Changing a minibinder for lumazine synthase, one step at a time

The target is 6,7-dimethyl-8-ribityllumazine synthase from a bacterium of the Pseudomonadota, an enzyme that works late in the making of riboflavin (vitamin B2). The sequence used here may be one domain of it. The binder is a minibinder of 90 residues. Every structure and every outcome below is computed from modelled interfaces; nothing has been measured.

Target sequence: MGNVDASGLKVGIVVSRFNADITDALLTGAVSALKEHGSRDEDLMVIHVPGAFEIGTIAAKMANSGRFDAIVCLGCVIRGDTAHFDYVCQGAMDAIGYIARRGDIGVGNGVLTLDSVEQAIERIGGSHGHKGEEAALTAVEVACQLKFIDRELEE

Starting binder sequence: DKVEEEAIEAEKSPIERFMKRLEKRFKKFEEADDEDKEEKFEKALHFIAVLYVYIYNNLKRTSNPDFREFLIKQLKKILEILKKLLKLSQ

Here is the predicted structure of the unmutated complex.
């Protein structure tokens, strides 16, 4: 708690609608965690996209705008009968990783890639923590580290 | 406080949808033929266990009286479903 400060940071949140009962809970936890650590409503921008594959487009737009200190990506992909699951997960993770490698914005990955709804419930406040909260706080912590590095490298 | 009320309603909505999923799991058990009955029983029971932990953790974290009342109501519904599940499995 005391080592993560979201005060004054502009945070973009991209959340997919597919599996909305899970992704709504991811979003609620992410926003709650950010507010507990100093975020105000005016500091947050939440954009919904249809599915996890579409997260990268909006997250990239946010990153390229220069107006955000951190981006939180939230989604849920549940394995089905076909290879579709693997392609969606790979596409989403590749896009998020690409944005993270920019080195100028904090990125939190809260996209769940799981075999069942039970596994998802366990990770949105069940027996395995809350991945929405974790992704949000990770994004903020990385954003703070970037600002610290920038200050230390300034001449 | 309007902001707090909106936040509480946002936390209730996923839980209501999870409860509907449990009801569907129970209905699938009720409708299952003899060959599938044990599998559907185990799936419903497992989902009950997962939901119980989820709701219990939310109950431990919240101090809001209305949300606590909502959560307790859901636990009571889960208990009712569990009792029916166990009775019909005999």
């Amino acid at each position: 708690m005391g080592n993560v400060d979201a005060s004054g940071l502009k945070v973009g949140i991209v959340v997919s609608r597919f599996n909305a009962d899970i992704t709504d809970a991811l979003l609620t936890g992410a926003v709650s965690a950010l507010k507990e650590h100093g975020s105000r409503d005016e500091d947050l921008m939440v954009i919904h996209v249809p599915g996890a594959f579409e997260i990268g487009t909006i997250a990239a737009k946010m990153a390229n705008s220069g107006r955000f200190d951190a981006i939180v990506c939230l989604g849920c992909v549940i394995r089905g009968d076909t290879a579709h699951f693997d392609y969606v997960c790979q596409g989403a993770m590749d896009a998020i990783g690409y944005i993270a490698r920019r080195g100028d914005i904090g990125v939190g990955n809260g996209v769940l890639t799981l075999d069942s709804v039970e596994q998802a419930i366990e990770r949105i406040g069940g027996s395995h923590g809350h991945k929405g909260e974790e992704a949000a706080l990770t994004a903020v912590e990385v954003a703070c580290q970037l600002k610290f590095i920038d200050r230390e490298l300034e001449e | 406080d309007k902001v707090e009320e909106e936040a509480i309603e946002a936390e209730k909505s996923p839980i209501e949808r999870f409860m509907k999923r449990l009801e569907k799991r129970f209905k699938k058990f009720e409708e299952a033929d003899d060959e599938d009955k044990e599998e559907k029983f185990e799936k419903a029971l497992h989902f009950i266990a997962v939901l119980y932990v989820y709701i219990y953790n939310n109950l431990k974290r919240t101090s809001n009286p209305d949300f606590r009342e909502f959560l307790i109501k859901q636990l009571k519904k889960i208990l009712e479903i569990l009792k029916k599940l166990l009775k019909l499995s005999q």

The site on the target combines three kinds of surface. One helix offers acidic D21 and D24 beside A25, T28 and V31. Another stretch offers V117, E118, I121 and E122. A loop running from I124 through G125 and G126 to S127 exposes backbone that can form hydrogen bonds, and acidic E133 lies beyond it. The binder meets this site with two helices. In helix 1, R17, R21 and R25 form salt bridges with target D24, D21 and E118, while F18 rests on D21, I22, I121 and I124. In helix 2, F47, V50 and Y54 cover I121 and its neighbors, N57 hydrogen-bonds to the loop backbone, and R61 pairs with E133. Each step tries mutations on the best design so far, the incumbent.

The first step combines F18R and R21D in helix 1 with F47L and Y54R in helix 2. The verdict on these four mutations is much reduced binding, as predicted, and the incumbent stays. F18, F47 and Y54 all rest on target I121, and R21 pairs with target D21. The model finds no reliable placement for the variant, so its new contacts cannot be read. A likely reason is charge: R21D sets an acid where the binder had a base facing an acid. The step cannot say which mutation costs most.

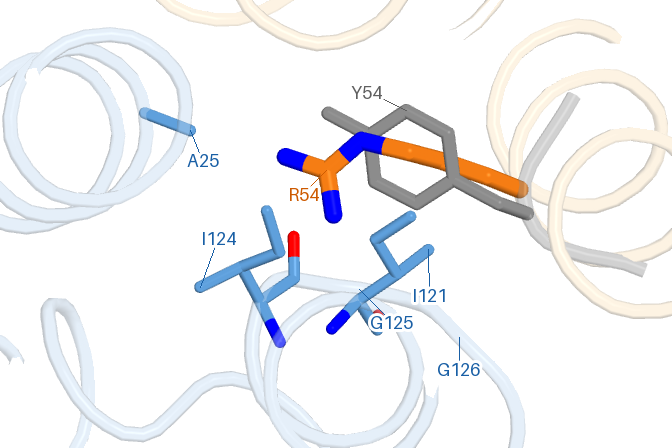
Close-up of Y54R, with the old side chain in gray, the new one in orange and target residues A25, I121, I124, G125 and G126 in blue. The close-ups each come from a single predicted structure, whose polar contacts are dashed; the text follows the consensus of the predictions, so the two can differ.

The second step changes only helix 1, with A7L, A10I, S13R and P14S. With these in place, the target is predicted to be engaged far better than by the running best, and all four carry forward into a new incumbent. A7 had no lasting contact and A10 only grazed target T28; now L7 rests on T28 and V31, and I10 on D24 and T28. P14 gives up its contact with A25, while the side chain of S14 hydrogen-bonds to the backbone of D21. R13 still touches nothing steadily. Nearby, binder V3 gains contact with K35 and D41, and E11 now hydrogen-bonds to T28. The larger nonpolar side chains probably help by covering more of the target helix, though the four are not separated.

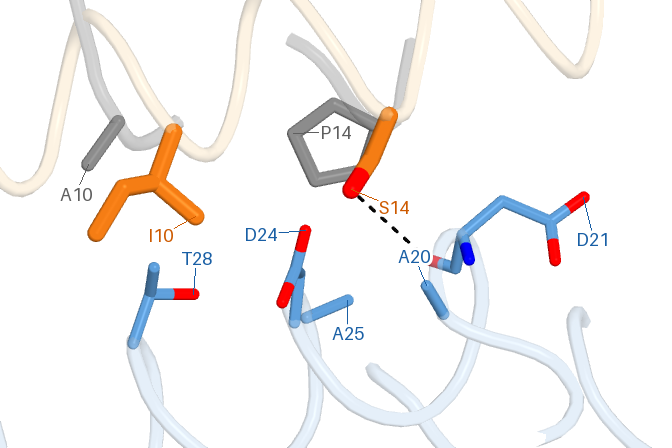
Close-up of P14S and A10I beside target residues A20, D21, D24, A25 and T28.

The third step pairs F47K with Y54W, both in helix 2. Binding was evaluated for the pair, which is predicted to hurt it badly; neither is kept. In the incumbent, F47 lies against target E118 and I121, and Y54 against I121, I124, G125 and G126. The variant has no dependable modelled pose. F47K replaces an aromatic ring with a charged chain beside nonpolar I121, which may be part of the trouble, but Y54W also changes size and removes a hydroxyl.

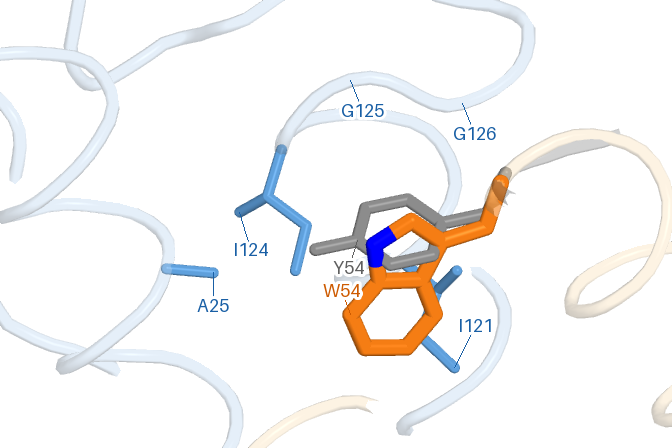
Close-up of Y54W beside target residues A25, I121, I124, G125 and G126.

The fourth step brings together E11I and R17K in helix 1 and F47W and R61E in helix 2. The verdict on the set is a large predicted loss of binding, and the incumbent stays. W47 actually keeps E118 and I121 and adds V117, so contact at that position is not what is missing. I11 touches T28 without the hydrogen bond, K17 keeps D21 but loses the salt bridge with D24, and E61 loses its partner E133. R21 also loses its salt bridge with target D21. Reversed charge at position 61, facing an acid, is a plausible contributor.

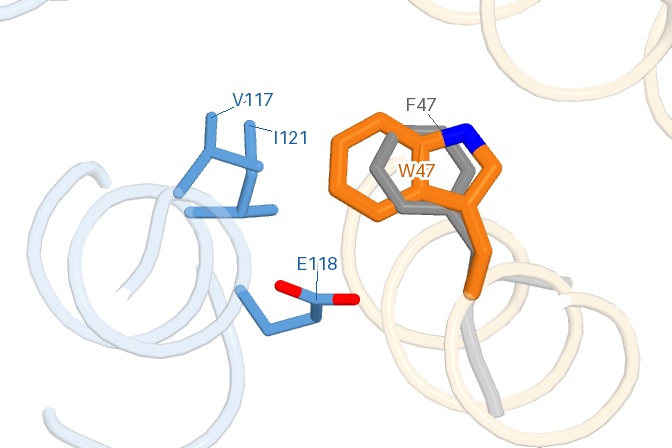
Close-up of F47W beside target residues V117, E118 and I121.

The fifth step makes L7M and R17E, both in helix 1. With them in place, the target is predicted to be engaged about as well as by the running best, so the incumbent is retained. M7 keeps the contacts of L7 with T28 and V31, as befits another flexible nonpolar side chain. E17 still touches target D21 but gives up the salt bridge with D24. An acid among acids would be expected to cost something, and the contacts do not explain why no cost appears.

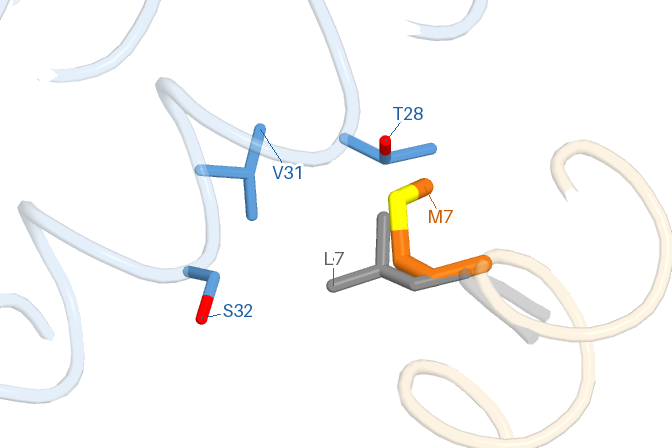
Close-up of L7M beside target residues T28, V31 and S32.

The sixth step joins I10L, R17L and R21K in helix 1 with V53A in helix 2. Binding was evaluated for the four together, which are predicted to hurt it, and none is carried forward. L10 keeps D24 but loses T28; L17 keeps D21 but not the salt bridge with D24. K21 holds both of its partners, D21 and V117. A53, smaller than valine, no longer reaches S127. Elsewhere, E11 loses its hydrogen bond to T28 and Y54 its contact with G126. The weaker result may reflect these scattered losses, with no single culprit identified.

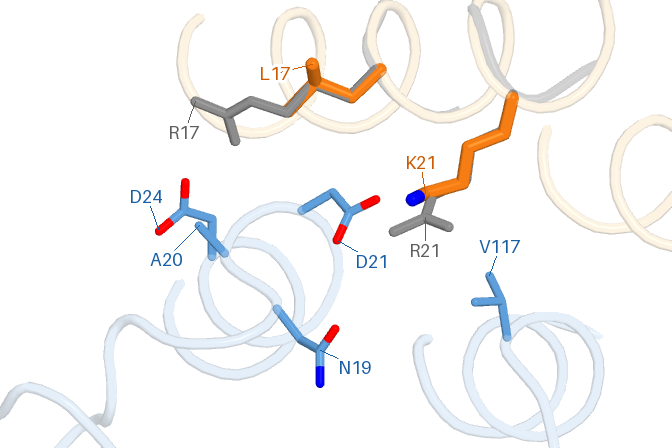
Close-up of R21K and R17L beside target residues N19, A20, D21, D24 and V117.

The seventh step makes F18R and R25Y, both in helix 1. The verdict on the pair is much reduced binding by prediction, and the incumbent stays. F18 touches D21, I22, I121 and I124, three of them nonpolar, while R25 forms a salt bridge with E118. No trustworthy pose emerges for the variant. R25Y removes the positive charge that meets E118, and F18R puts one among the isoleucines; either could plausibly contribute.

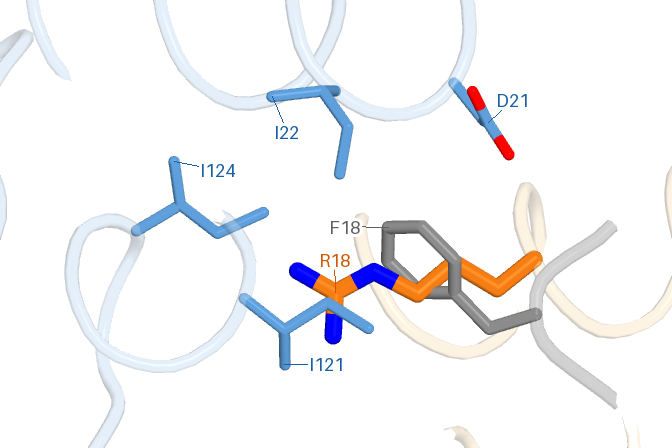
Close-up of F18R beside target residues D21, I22, I121 and I124.

The eighth step takes L7Y and I10L in helix 1 with R61I in helix 2. With these in place, the target is predicted to be engaged worse than by the running best, and they are dropped. Y7 still rests on T28 and V31, but L10 now only grazes D24 and T28. I61 has no steady contact, where R61 paired with E133, and E11 loses its hydrogen bond to T28. An uncharged side chain cannot replace the salt bridge at position 61, which may account for part of the loss.

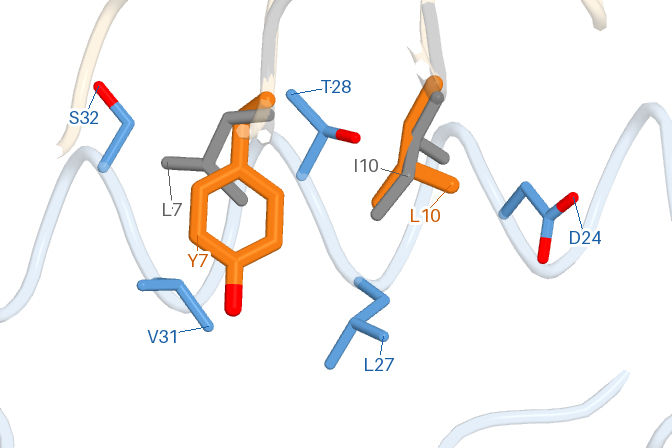
Close-up of L7Y and I10L beside target residues D24, L27, T28, V31 and S32.

The ninth step combines V3T, in the loop before helix 1, with Y54F in helix 2. Binding was evaluated for the pair, which is expected to hurt it, and the incumbent stands. T3 keeps only a slight touch on K35 where V3 rested on K35 and D41, although the backbone of K2 gains a hydrogen bond to K35. F54 keeps every residue Y54 touched. What it lacks is the hydroxyl, so lost polarity is one possible reason, alongside the weaker contact at position 3.

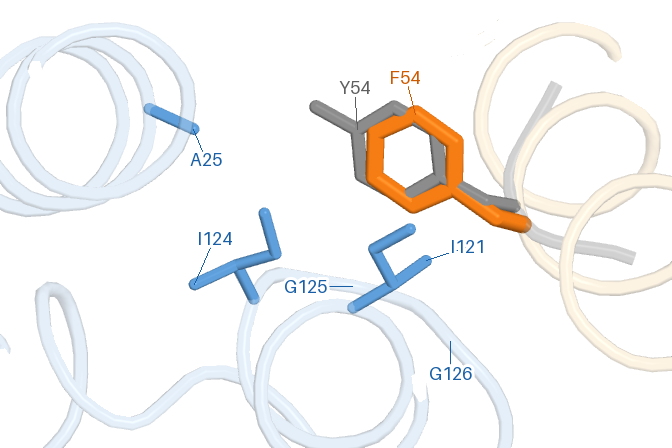
Close-up of Y54F beside target residues A25, I121, I124, G125 and G126.

The tenth step makes L7Q and R21K in helix 1. The verdict on the two is reduced binding, again a prediction, and neither is kept. Q7 trades the nonpolar contact with T28 and V31 for a hydrogen bond to T28. K21 is left with a slight touch on target D21, losing the salt bridge and V117. V3 also loses K35 and D41, and I10 loses T28. A polar side chain probably suits V31 less well than leucine does, but the change at position 21 is not separated from it.

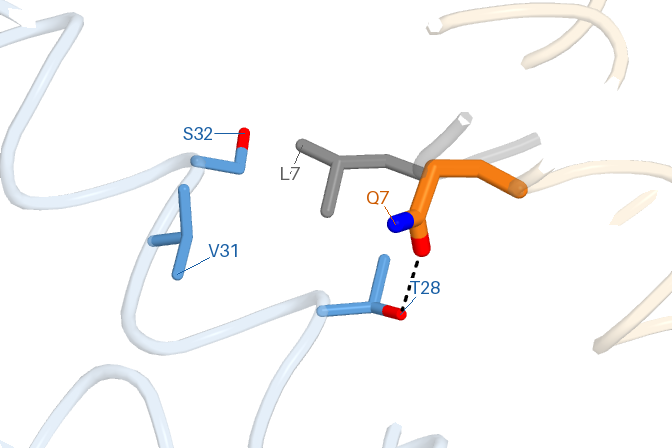
Close-up of L7Q beside target residues T28, V31 and S32.

The eleventh step sets L7W, I10A and R17L together in helix 1. With them in place, the target is predicted to be engaged far worse than by the running best, which remains unchanged. W7 keeps T28 but loses V31, A10 only brushes T28, and L17 keeps D21 without the salt bridge to D24. V3 loses D41, E11 its hydrogen bond to T28, and Y54 its contact with G126. Alanine is simply smaller than isoleucine, which fits the contact lost at position 10, though the others may matter as much.

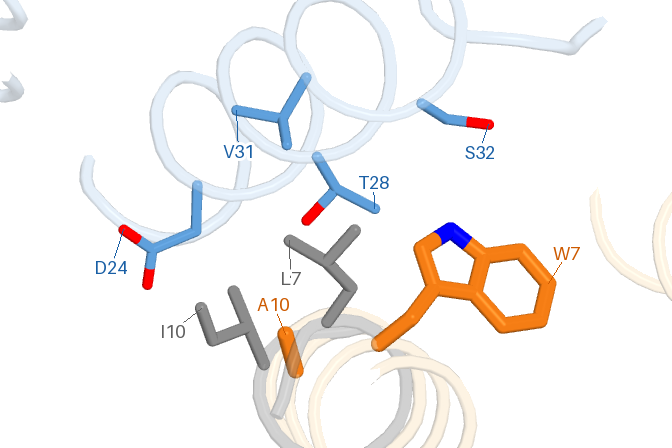
Close-up of L7W and I10A beside target residues D24, T28, V31 and S32.

The twelfth step joins E11F and F18L in helix 1 with N57S in helix 2. Binding was evaluated for the trio, which is predicted neither to help nor to hurt appreciably, so the incumbent stays. F11 exchanges the hydrogen bond to T28 for contact with A25. L18 keeps D21 and I121 but drops I22 and I124, and S57 merely grazes G125 where N57 hydrogen-bonded to the loop backbone. V50, V53 and R61 lose E122, S127 and E133 respectively. Against that, R21 gains a hydrogen bond to N19 and contact with target D21, and Y54 hydrogen-bonds to the backbone of I124. These gains may offset the losses.

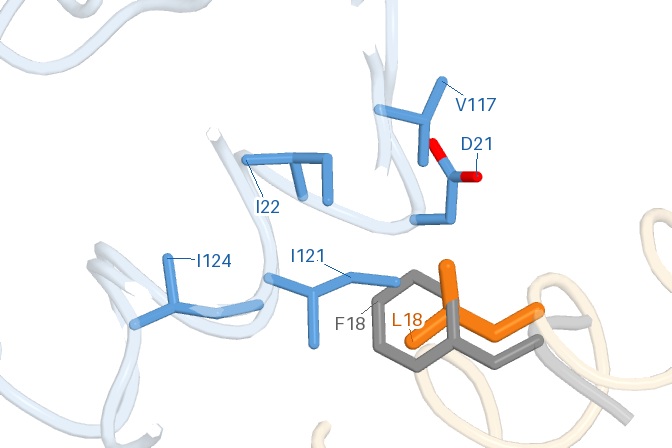
Close-up of F18L beside target residues D21, I22, V117, I121 and I124.

The thirteenth step makes E11N, F18K and R21L in helix 1 and R61L in helix 2. The verdict on the four is a predicted large reduction in binding, and all are set aside. The incumbent's E11 hydrogen-bonds to T28, F18 covers the isoleucines, and R21 and R61 pair with target D21 and E133. The variant cannot be placed with any confidence. Two leucines remove positive charges that met acids, while F18K puts a charge in a largely nonpolar patch, so a mismatch of charge is a reasonable inference.

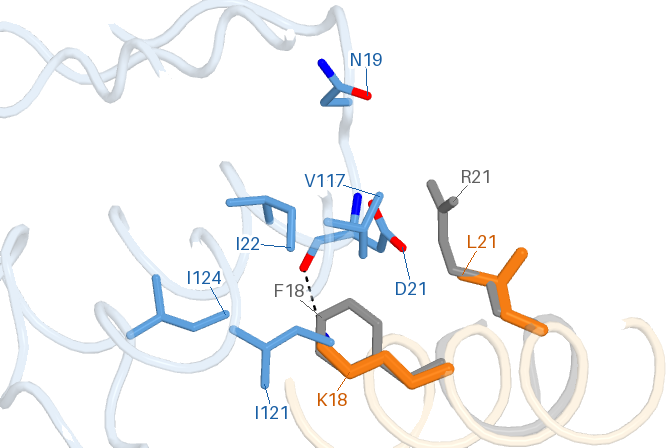
Close-up of F18K and R21L beside target residues N19, D21, I22, V117, I121 and I124.

The fourteenth step combines L7Y, E11Q and R17V in helix 1 with R61K in helix 2. With these in place, the target is predicted to be engaged about as well as by the running best, and the incumbent is kept. Y7 holds T28 and V31, Q11 touches T28 without the hydrogen bond, and V17 keeps D21 but not the salt bridge with D24. K61 still pairs with E133, as expected of another positively charged side chain. V3 loses D41 and I10 loses T28, apparently at little net cost.

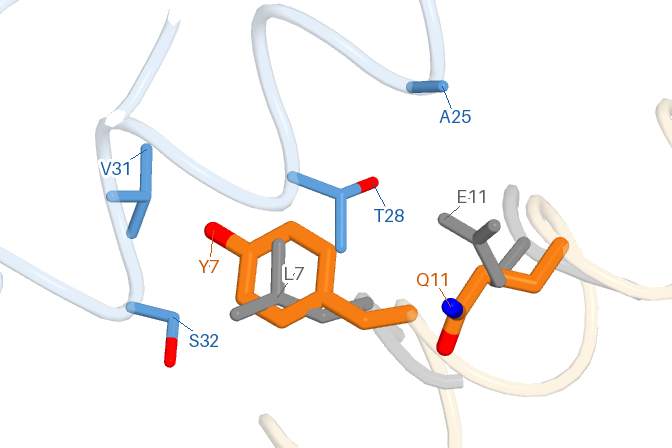
Close-up of L7Y and E11Q beside target residues A25, T28, V31 and S32.

The fifteenth step takes R17I and R21K in helix 1 with V50F and V53I in helix 2. Binding was evaluated for the set, which is predicted to harm it severely, and the incumbent stays. V50 rests on E118, I121 and E122, and V53 on S127. The model gives no reliable pose for their replacements. Both are larger than valine, so crowding is possible, but R17I also removes a charge that met D24.

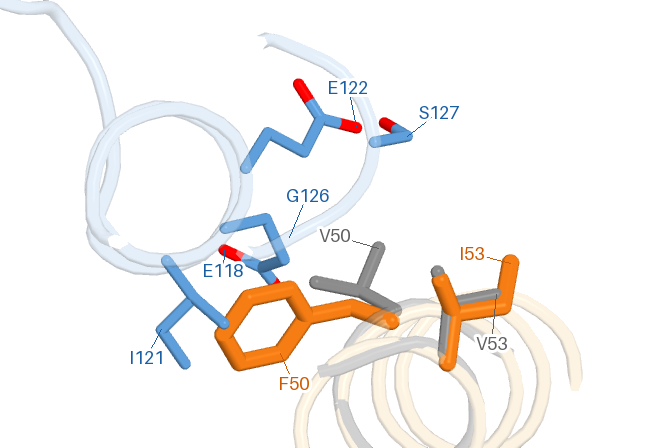
Close-up of V50F and V53I beside target residues E118, I121, E122, G126 and S127.

The sixteenth step makes F47Y and Y54K in helix 2. The verdict on the pair is much reduced binding by prediction, and neither is carried forward. F47 and Y54 share target I121, and Y54 also covers I124, G125 and G126. Again no pose can be trusted. Y54K exchanges an aromatic ring for a charged chain beside two isoleucines, a likely poor match, though F47Y adds a polar group there too.

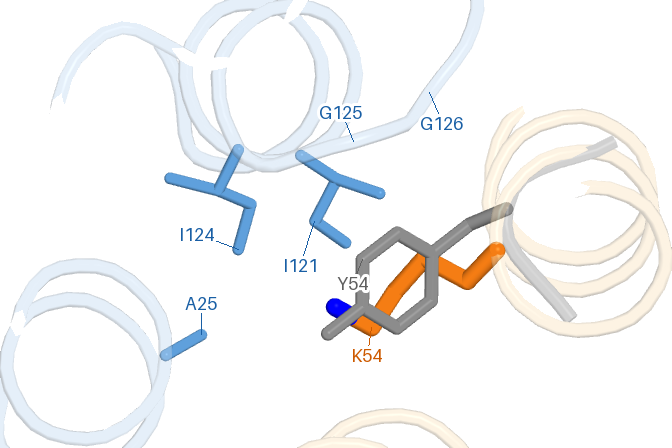
Close-up of Y54K beside target residues A25, I121, I124, G125 and G126.

The seventeenth step combines K2Y, in the loop before helix 1, with R21K in helix 1 and V50A in helix 2. With the three in place, the target is predicted to be engaged better than by the running best, and all carry forward into a new incumbent. K2 had no steady contact; Y2 rests on L27, V31 and V46, and its backbone hydrogen-bonds to K35. K21 keeps the salt bridge with target D21 but loses V117, and A50 keeps E118 and I121 but loses E122. H46 gains a hydrogen bond to E122, while V3 loses its firm contacts and Y54 loses G126. The aromatic ring of Y2 against nonpolar residues is the clearest gain, and so a likely source of the improvement, though not an isolated one.

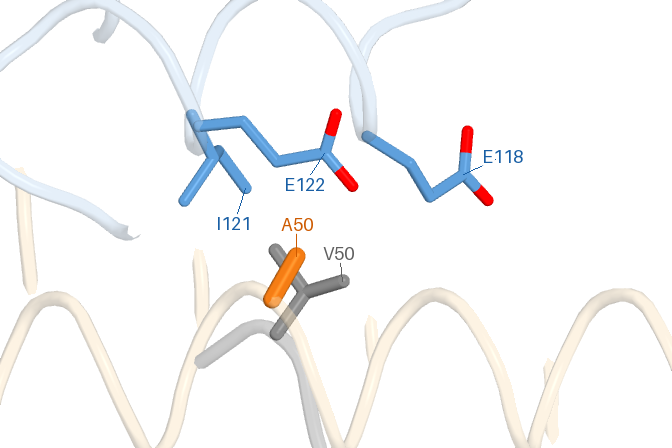
Close-up of V50A beside target residues E118, I121 and E122.

The eighteenth step pairs V3T, in the loop, with F18L in helix 1. Binding was evaluated for the pair, which is predicted to help it, and both are carried forward. T3 touches K35 and D41 as lightly as V3 did. L18 keeps D21 and I121 but gives up I22 and I124. The contacts show no gain that would explain the improvement.

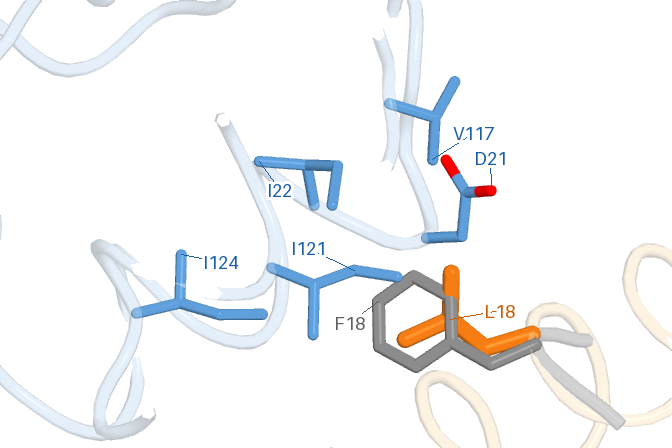
Close-up of F18L beside target residues D21, I22, V117, I121 and I124.

That makes this last incumbent the best design overall, predicted to bind far better than the starting one. It carries K2Y, V3T, A7L, A10I, S13R, P14S, F18L, R21K and V50A.

Final binder sequence: DYTEEELIEIEKRSIERLMKKLEKRFKKFEEADDEDKEEKFEKALHFIAALYVYIYNNLKRTSNPDFREFLIKQLKKILEILKKLLKLSQ

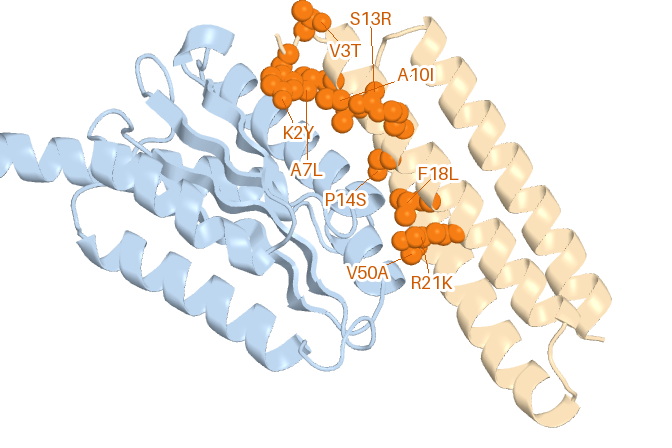
The whole final complex, with the target in pale blue, the binder in pale orange and the side chains that differ from the start as orange spheres.

What does this target want from a binder? Along its first helix, the predictions favor nonpolar side chains at binder positions 7 and 10. Leucine or methionine suits position 7, where tyrosine gives mixed results and glutamine and tryptophan appear only in weaker sets. Isoleucine is the best choice seen at position 10, since leucine and alanine both come with losses. Tyrosine at position 2 adds nonpolar contact nearby, and serine at 14 reaches the backbone of D21.

Around I121, the predictions favor keeping phenylalanine at 47 and tyrosine at 54, as every set that changes either one does worse. Position 18 accepts leucine but not, it seems, lysine or arginine. Alanine is accepted at 50, while valine looks the safer choice at 53.

Facing the acids, a positive charge is favored at 21, 25 and 61. Lysine pairs with E133 at 61 and with target D21 at 21, although R21K also appears in weaker sets. Position 17 is less clear: glutamate and valine there come with no overall loss, so its salt bridge with D24 may not be essential. Asparagine at 57 offers hydrogen bonds to the loop backbone, but serine appears in a set that holds level. What the predictions advise against is charge beside the isoleucines and an acid facing E133 or target D21. Most mutations were tried in company, so these preferences are leads to test singly, not settled rules.